Mutating a minibinder against a Fusobacterium necrophorum terminase

The surface covered by the binder was made of several β-strands and one face of a neighbouring helix, with exposed backbone edges, a stretch of hydrophobic side chains and a few glutamates. It belonged to a terminase from Fusobacterium necrophorum, possibly a single domain of that protein. All structures and effects described here came from computation, with outcomes judged by interface scores and not by experiment.

The target sequence was: MKEARIWRRGNSVVSKTPYNEEFINFAREQKAKWNSSEKTWIFADTDLESVKAEMEKYFDVVVGKIQLHDEGNFAILREEKHEWQELSKELQNYLLERAKPREKNGKLEISFGMSIGLKVNATKTENGFTIDDTAIVNE

The 69-residue starting binder was: SLKGREWTEEEFYEFILEQAHKVYPGIPKEDIEVVMEVDDKGNAFVRFDNLSIVQQFRVFPAIIKTLNQ

A model of the two together, with the target as the first chain:
Amino acid sequence: MKEARIWRRGNSVVSKTPYNEEFINFAREQKAKWNSSEKTWIFADTDLESVKAEMEKYFDVVVGKIQLHDEGNFAILREEKHEWQELSKELQNYLLERAKPREKNGKLEISFGMSIGLKVNATKTENGFTIDDTAIVNE
Amino acid sequence: SLKGREWTEEEFYEFILEQAHKVYPGIPKEDIEVVMEVDDKGNAFVRFDNLSIVQQFRVFPAIIKTLNQ
Repeated sequence: MKEARIWRRGNSVVSKTPYNEEFINFAREQKAKWNSSEKTWIFADTDLESVKAEMEKYFDVVVGKIQLHDEGNFAILREEKHEWQELSKELQNYLLERAKPREKNGKLEISFGMSIGLKVNATKTENGFTIDDTAIVNE
Repeated sequence: SLKGREWTEEEFYEFILEQAHKVYPGIPKEDIEVVMEVDDKGNAFVRFDNLSIVQQFRVFPAIIKTLNQ
């Protein structure tokens, strides 16, 4: 069977498959939206396992959008080289949102040259301040 | 939540330092350099001069989570 992929995007489930008329009929019956630039079906507010079960009728299903190698992938953070798999999932997602990964010597590499900090928006009070909002920012 | 609490600058500095030490108990508090810079609008910018970007990215989410409790 041909390979297909499935992953979550917020509350939606994203399915990327080869052409298959039976799966297309299923996606239409479920009122999934076709994304023509990605070539994906987007199932809103749907359980991943239910879509995956249908896909398994026609395809070898892999969970995950991108396969990264477990080793030899790197992030360069302000001149420091880090093994990708040693970074927290939260930091990995932060970097993927702000930088484009590239291939170098058959390995994925992400560069991020900015500093980070915590921005604190506050309102002065009689005896101090209260915090309105916080965010991680880069500079 | 702790955001609605009234803070002095000293209390908030100590809270930041405590959060960083809680995440990295092997780093003595005296070795953690908290920098707070206030802009013209009264907003603060917090960083750790002796922590790496990886270390800071473990500490900042923990601070945000604690403040939102």

The binder's N-terminal loop paired with target F129 and I131 through backbone hydrogen bonds, and its second strand paired with target L118 and V120. Its second helix laid I53, F57, F60, I64 and L67 along a path from target L77 across I116, L118 and I136 to I131. Each step mutated the best design so far and was compared with it.

The first step, K3F+V54L+F57H, ranked far worse. Binder K3 had lain against target I131, V54 against target H82, and F57 among target E90, L91, Y94, I116 and I136. The variant could not be placed reliably, so its new contacts were unknown. A polar histidine may have suited that largely hydrophobic site poorly, but the three mutations could not be separated.

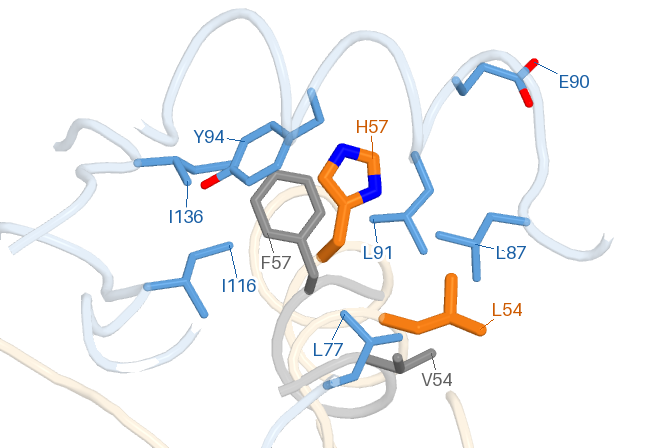
F57H and V54L near target L87, E90, L91, Y94, I116 and I136, with old side chains gray, new ones orange and target residues blue. In every panel, a dashed line is a polar contact in that particular model; the discussion ignores those that don't recur across predictions.

F57G alone was inferior by the score. Glycine gave up all of the ring's contacts, and binder I64 lost touch with target I136. Two hydrogen bonds appeared, from the G57 backbone to target S88 and from binder R58 to the backbone of target E86, but they apparently did not make up for the lost hydrophobic burial.

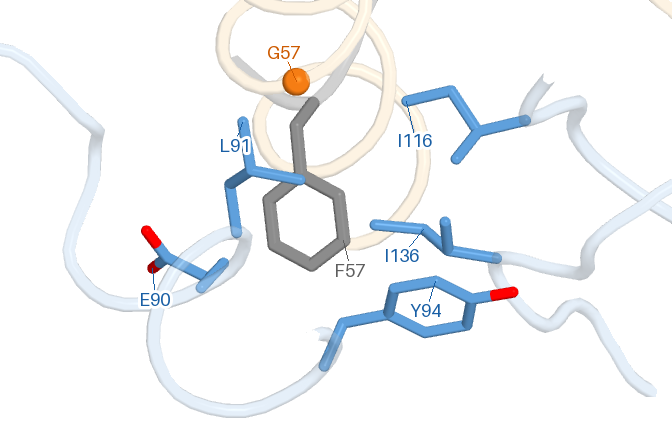
F57G with target E90, L91, Y94, I116 and I136.

F60T was predicted to destabilize the complex severely. The phenylalanine, one helical turn further along, had covered target I116, G117, L118 and I136, and with threonine no dependable binding mode was found. A target glycine leaves room for a ring to approach the strand closely, and a short, partly polar side chain probably could not fill that space.

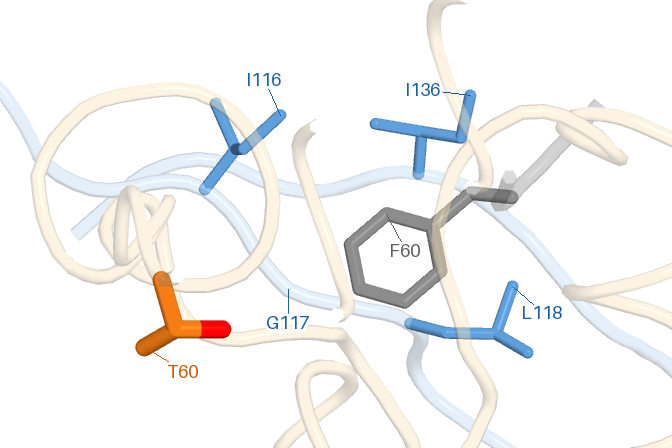
F60T laid onto the earlier design's pose, with target I116, G117, L118 and I136.

S52N was predicted to improve binding. In the loop just before the second helix, serine had only grazed target E80, whereas asparagine formed a hydrogen bond with it. The longer side chain presumably brought a donor within reach of the carboxylate. This became the best design so far.

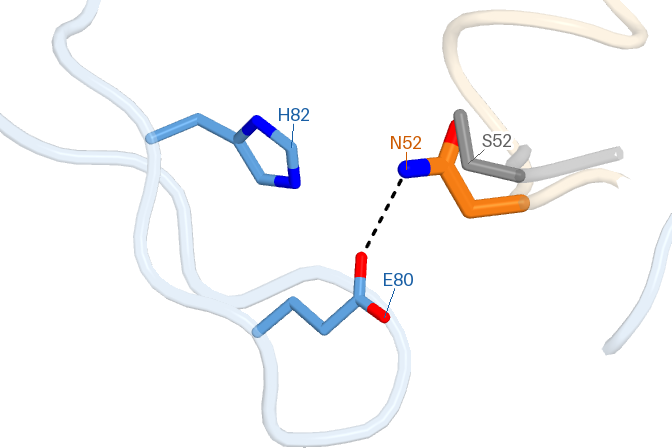
S52N with target E80 and H82.

Next came T8S+E9H+F57Y, which was far inferior by the score. Binder position 8 stayed marginal, and H9, in the first helix, went from skimming target F129 to resting on it and on target I66. Y57 kept the phenylalanine's partners and added a hydrogen bond to the backbone of target E90. However, the binder moved, gaining contacts with target F74, I76 and K124 while losing the N52 bond to target E80 and the I53 contact with target L77. Accommodating the hydroxyl may have caused the shift, though the histidine could also have done so.

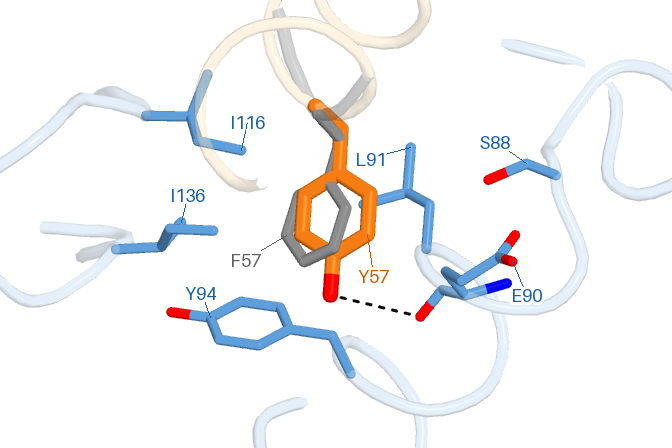
F57Y with target S88, E90, L91, Y94, I116 and I136, the old binder laid onto the new pose.

L17K+A44L+I53P also ranked much worse. Binder position 17 had no lasting target contact in either form. L44, in the second strand, kept its backbone bond to target V120 and added side-chain contacts with target V120 and F129. Proline at 53 retained target L77 but lost F112 and I116, and binder Q56 and I63 came away from target I116 and L118. The thinner packing along the helix seemed the likeliest cause, although the other mutations could have disturbed the binder's fold.

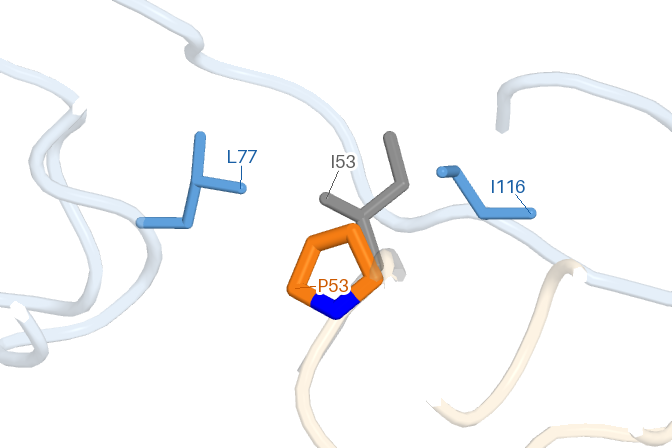
I53P with target L77 and I116, the old binder laid onto the new pose.

R5K left the ranking essentially unchanged and was not kept. Both basic side chains in the N-terminal loop merely brushed target F129 and T130. Binder K3 lost its backbone bond and side-chain contact with target I131, which suggested that the tip of the loop contributed little.

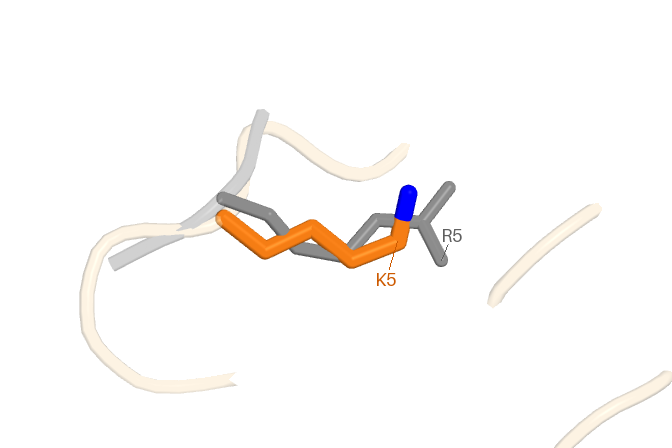
R5K, with no target residue close enough to be drawn.

E6P+F12S+A44L was predicted to impair binding greatly. Binder E6 had hydrogen-bonded to target T125 and the backbone of N127, while proline only skimmed target F129 and T130. F12, in the first helix, had covered target V120, F129 and I131, and serine reached only F129. L44 again met target V120 and F129. The loop rearranged, with binder G4 taking over the backbone bond to target I131 and K3 forming a salt bridge with target D133, and the N52 bond to target E80 disappeared. Losing both polar anchoring and an aromatic cover plausibly outweighed the gains.

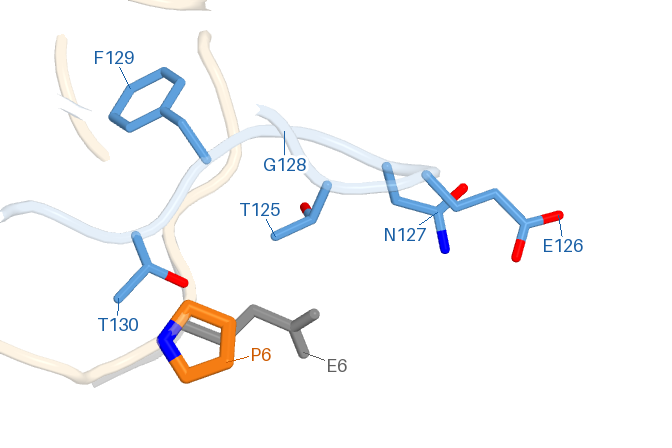
E6P with target T125, N127, F129 and T130.

E6Q+N43L+F60S was likewise far inferior by the score, and it yielded no trustworthy complex. Before the change, binder E6 had held target T125 and N127, and N43 had touched target N121 and bonded to the backbone of A122, a bond that a leucine side chain cannot make. Given the F60T result, removing the ring from target G117 might have been enough by itself.

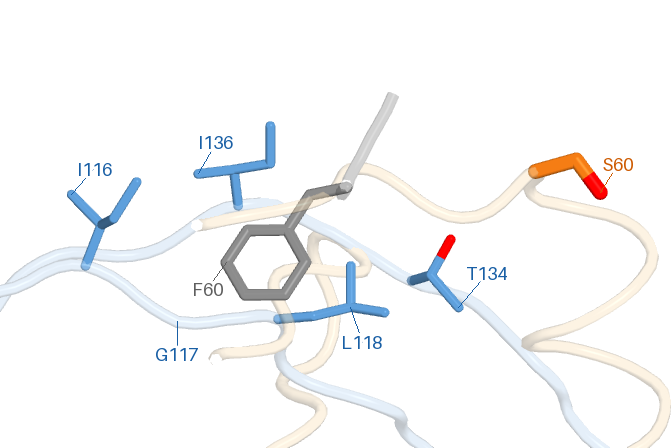
F60S laid onto the earlier design's pose, with target I116, G117, L118 and I136.

R5Y ranked about level with the best design so far, which stayed in place. Tyrosine made the same glancing contact with target F129 and T130 as arginine, and binder K3 again let go of target I131. Position 5 thus seemed indifferent to a basic or an aromatic side chain.

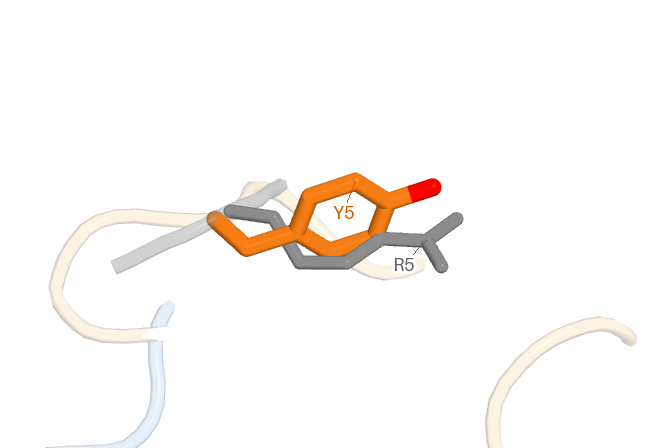
R5Y, with no target residue near enough to be shown.

F60I was predicted to destabilize the complex. Isoleucine still reached target I116, G117, L118 and I136, and binder V46 and I64 gained contacts with target L118 and A135. However, binder I63 left target L118, and the N52 bond to target E80 broke. Hydrophobic character appeared sufficient to preserve a binding mode, but a branched side chain probably fitted less well than a flat ring.

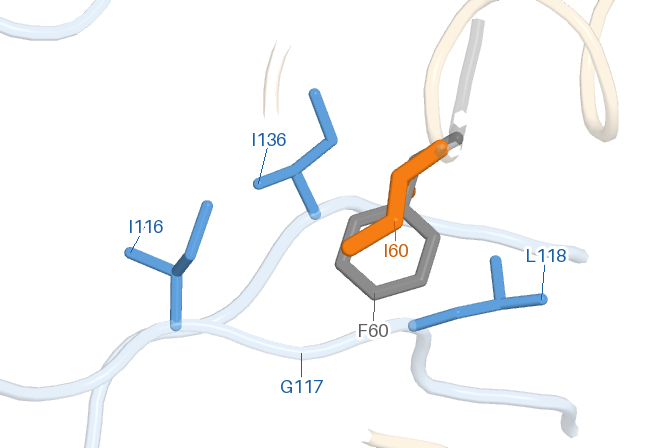
F60I with target I116, G117, L118 and I136.

L67K ranked far worse. The leucine, near the end of the second helix, had rested on target I131, and with lysine the binder could not be docked with any certainty. Binder W7 and F12 also gathered around that isoleucine, so a charge may have disrupted a hydrophobic cluster shared by the two proteins.

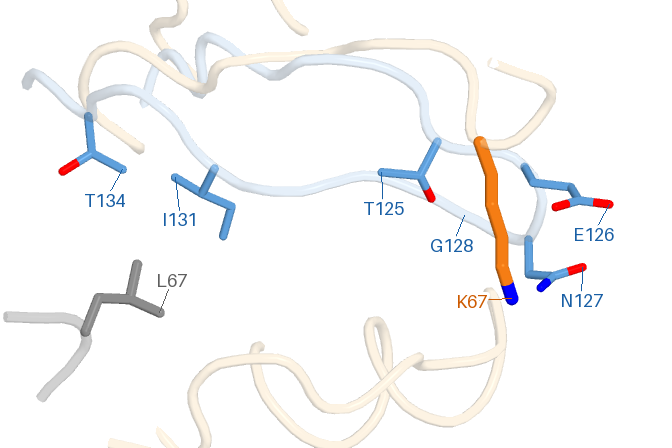
L67K laid onto the earlier design's pose, with target T125, N127, I131 and T134.

I53F was superior by the score and was carried forward alongside S52N. At the start of the second helix, phenylalanine kept the isoleucine's contacts with target L77, F112 and I116 and extended to target L91, which binder V54 now also touched. This hydrophobic pocket apparently had room for a larger side chain.

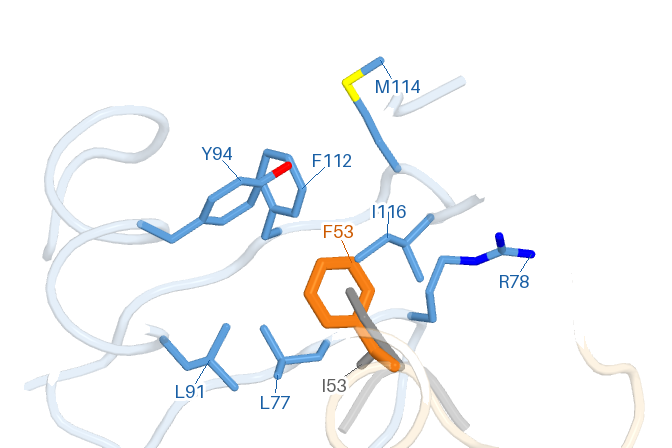
I53F with target L77, L91, Y94, F112 and I116.

G4E+F45L+P61M was predicted to stabilize the complex, and all three mutations entered the best design so far. Binder position 4 still only grazed target T130. In the second strand, L45 kept target G117 but gave up V137 and E139. Methionine at 61 retained the proline's contact with target I136 and also reached E90, while binder F53 lost target L91. Replacing a mid-helix proline restores a backbone hydrogen bond and may have helped, but no mutation could be credited individually.

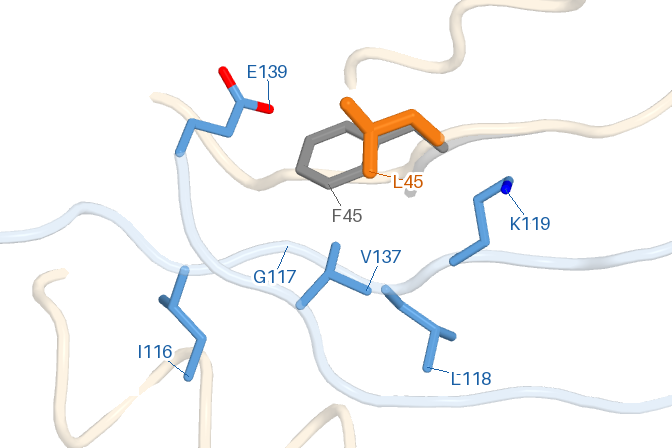
F45L with target G117, K119, V137 and E139.

E6D+F53G+I64G was predicted to impair binding severely. Aspartate kept the bond to target T125 and traded the backbone of target N127 for that of F129. G53 scarcely met the pocket its ring had filled, and G64 lost target L118 and I136. Binder V54 and Q56 also lost their packing, despite new backbone bonds from binder F48 and L51 to target R78. The two glycines probably did most of the harm by emptying hydrophobic sites and loosening the helix.

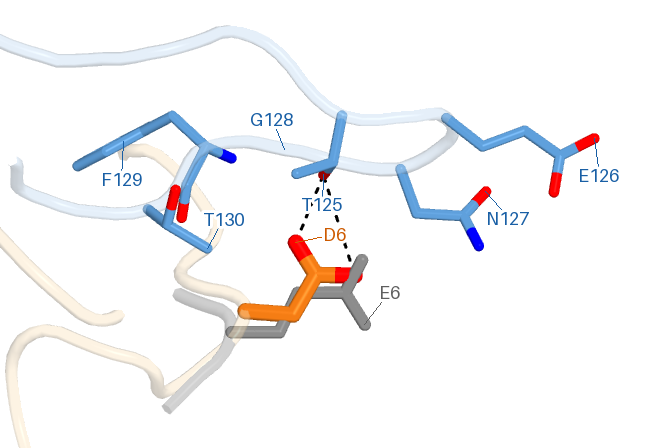
E6D with target T125, N127, F129 and T130.

F60W ranked much worse. Tryptophan touched the same target residues as phenylalanine, and binder L45 gained target K119, but binder N52, V54 and Q56 lost target E80, L87 and I116, respectively. The larger ring may have pried the start of the helix away. Together with the smaller substitutions, this pointed to a site closely matched to phenylalanine.

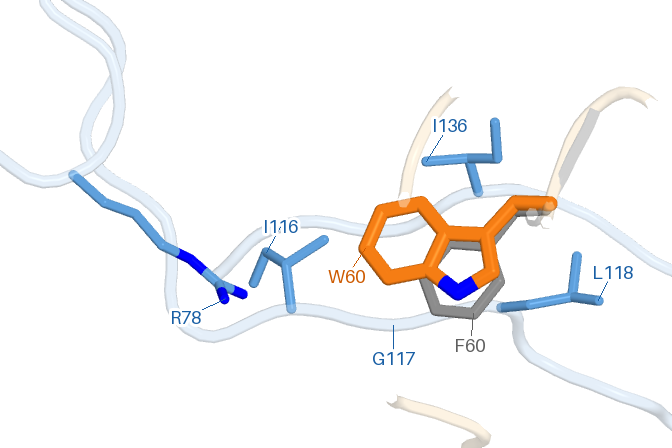
F60W with target I116, G117, L118 and I136.

E9A was inferior by the score. Glutamate and alanine alike made only a faint contact from the first helix to target F129, and the contacts offered no explanation for the loss.

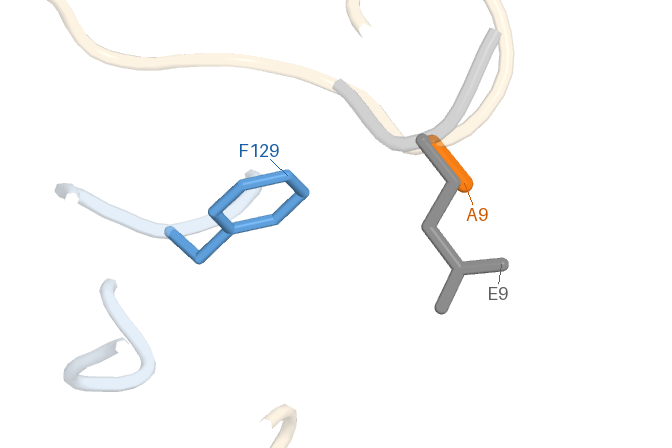
E9A with target F129.

M61D was predicted to impair binding. Methionine had lain against target E90 and I136, whereas aspartate lost that packing and placed a negative charge beside E90. Repulsion and reduced burial probably both contributed, and new contacts from binder F53 to target L95 and from I64 to target A135 did not compensate.

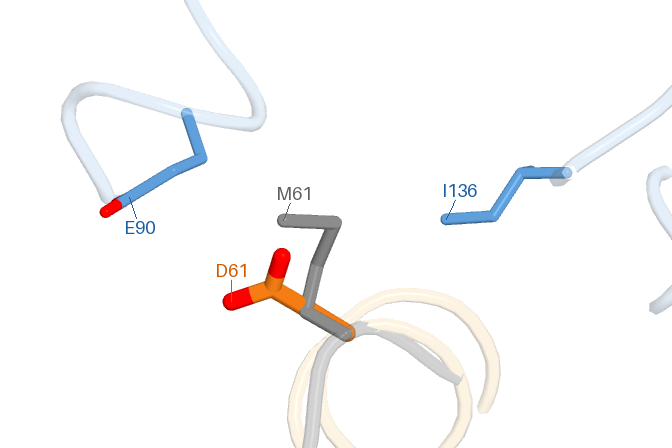
M61D with target E90 and I136.

K3R+F57I+M61E ranked far worse. Arginine kept the contacts with target I131 and added a bond to the backbone of target D132. I57 retained target L91, I116 and I136 but lost E90 and Y94, and E61 again set an acid next to target E90. Binder N52 lost target E80, and V54 lost target L87 and L91. The result fitted the earlier penalties for removing the ring at 57 and for an acid at 61, though their shares were unknown.

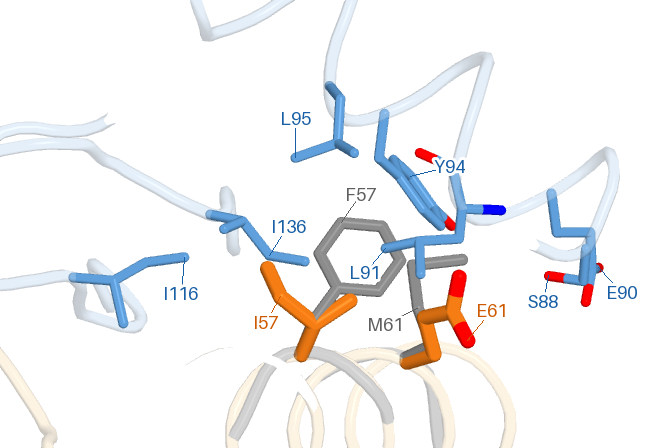
F57I and M61E with target E90, L91, Y94, I116 and I136, the old binder laid onto the new pose.

The best design overall carried G4E+F45L+S52N+I53F+P61M. It ranked far better than the start, and its interface, which included a salt bridge from binder K65 to target E90, was predicted with confidence.

Its sequence was: SLKEREWTEEEFYEFILEQAHKVYPGIPKEDIEVVMEVDDKGNALVRFDNLNFVQQFRVFMAIIKTLNQ

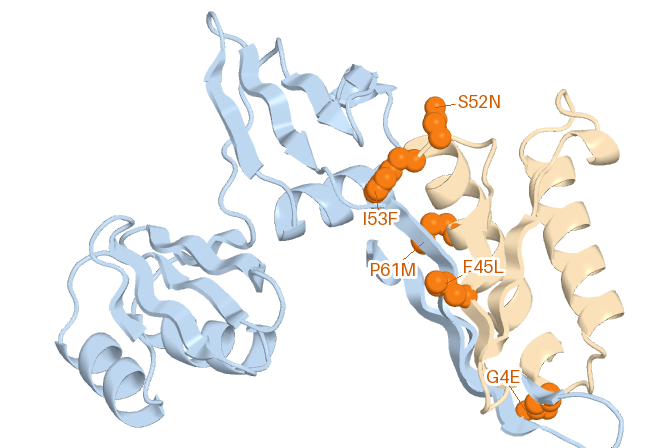
The whole final complex, with the target pale blue, the binder pale orange and the side chains that differ from the start as orange spheres.

For this target, the predictions favored a hydrophobic helix face held beside two stretches of backbone pairing, binder A44 and V46 with target V120 and L118, and binder W7 with target F129. On that helix they favored phenylalanine three times: at 53 against target L77, F112 and I116, at 57 between the target's helix and strands, and at 60 over target G117, where both smaller and larger side chains fared worse. Binder 67 called for a nonpolar residue against target I131, and binder 61 for an uncharged one such as methionine near target E90. At the rim, asparagine at 52 was favored for its bond to target E80, and E9 was worth keeping for unclear reasons. Binder E6, F12 and I64 also seemed worth keeping, though they were changed only in combination, while position 5 tolerated both substitutions tried. The predictions argued against shrinking the buried side chains, placing a charge at 67, setting an acid beside target E90, or gaining scattered hydrogen bonds at the expense of the helix's packing.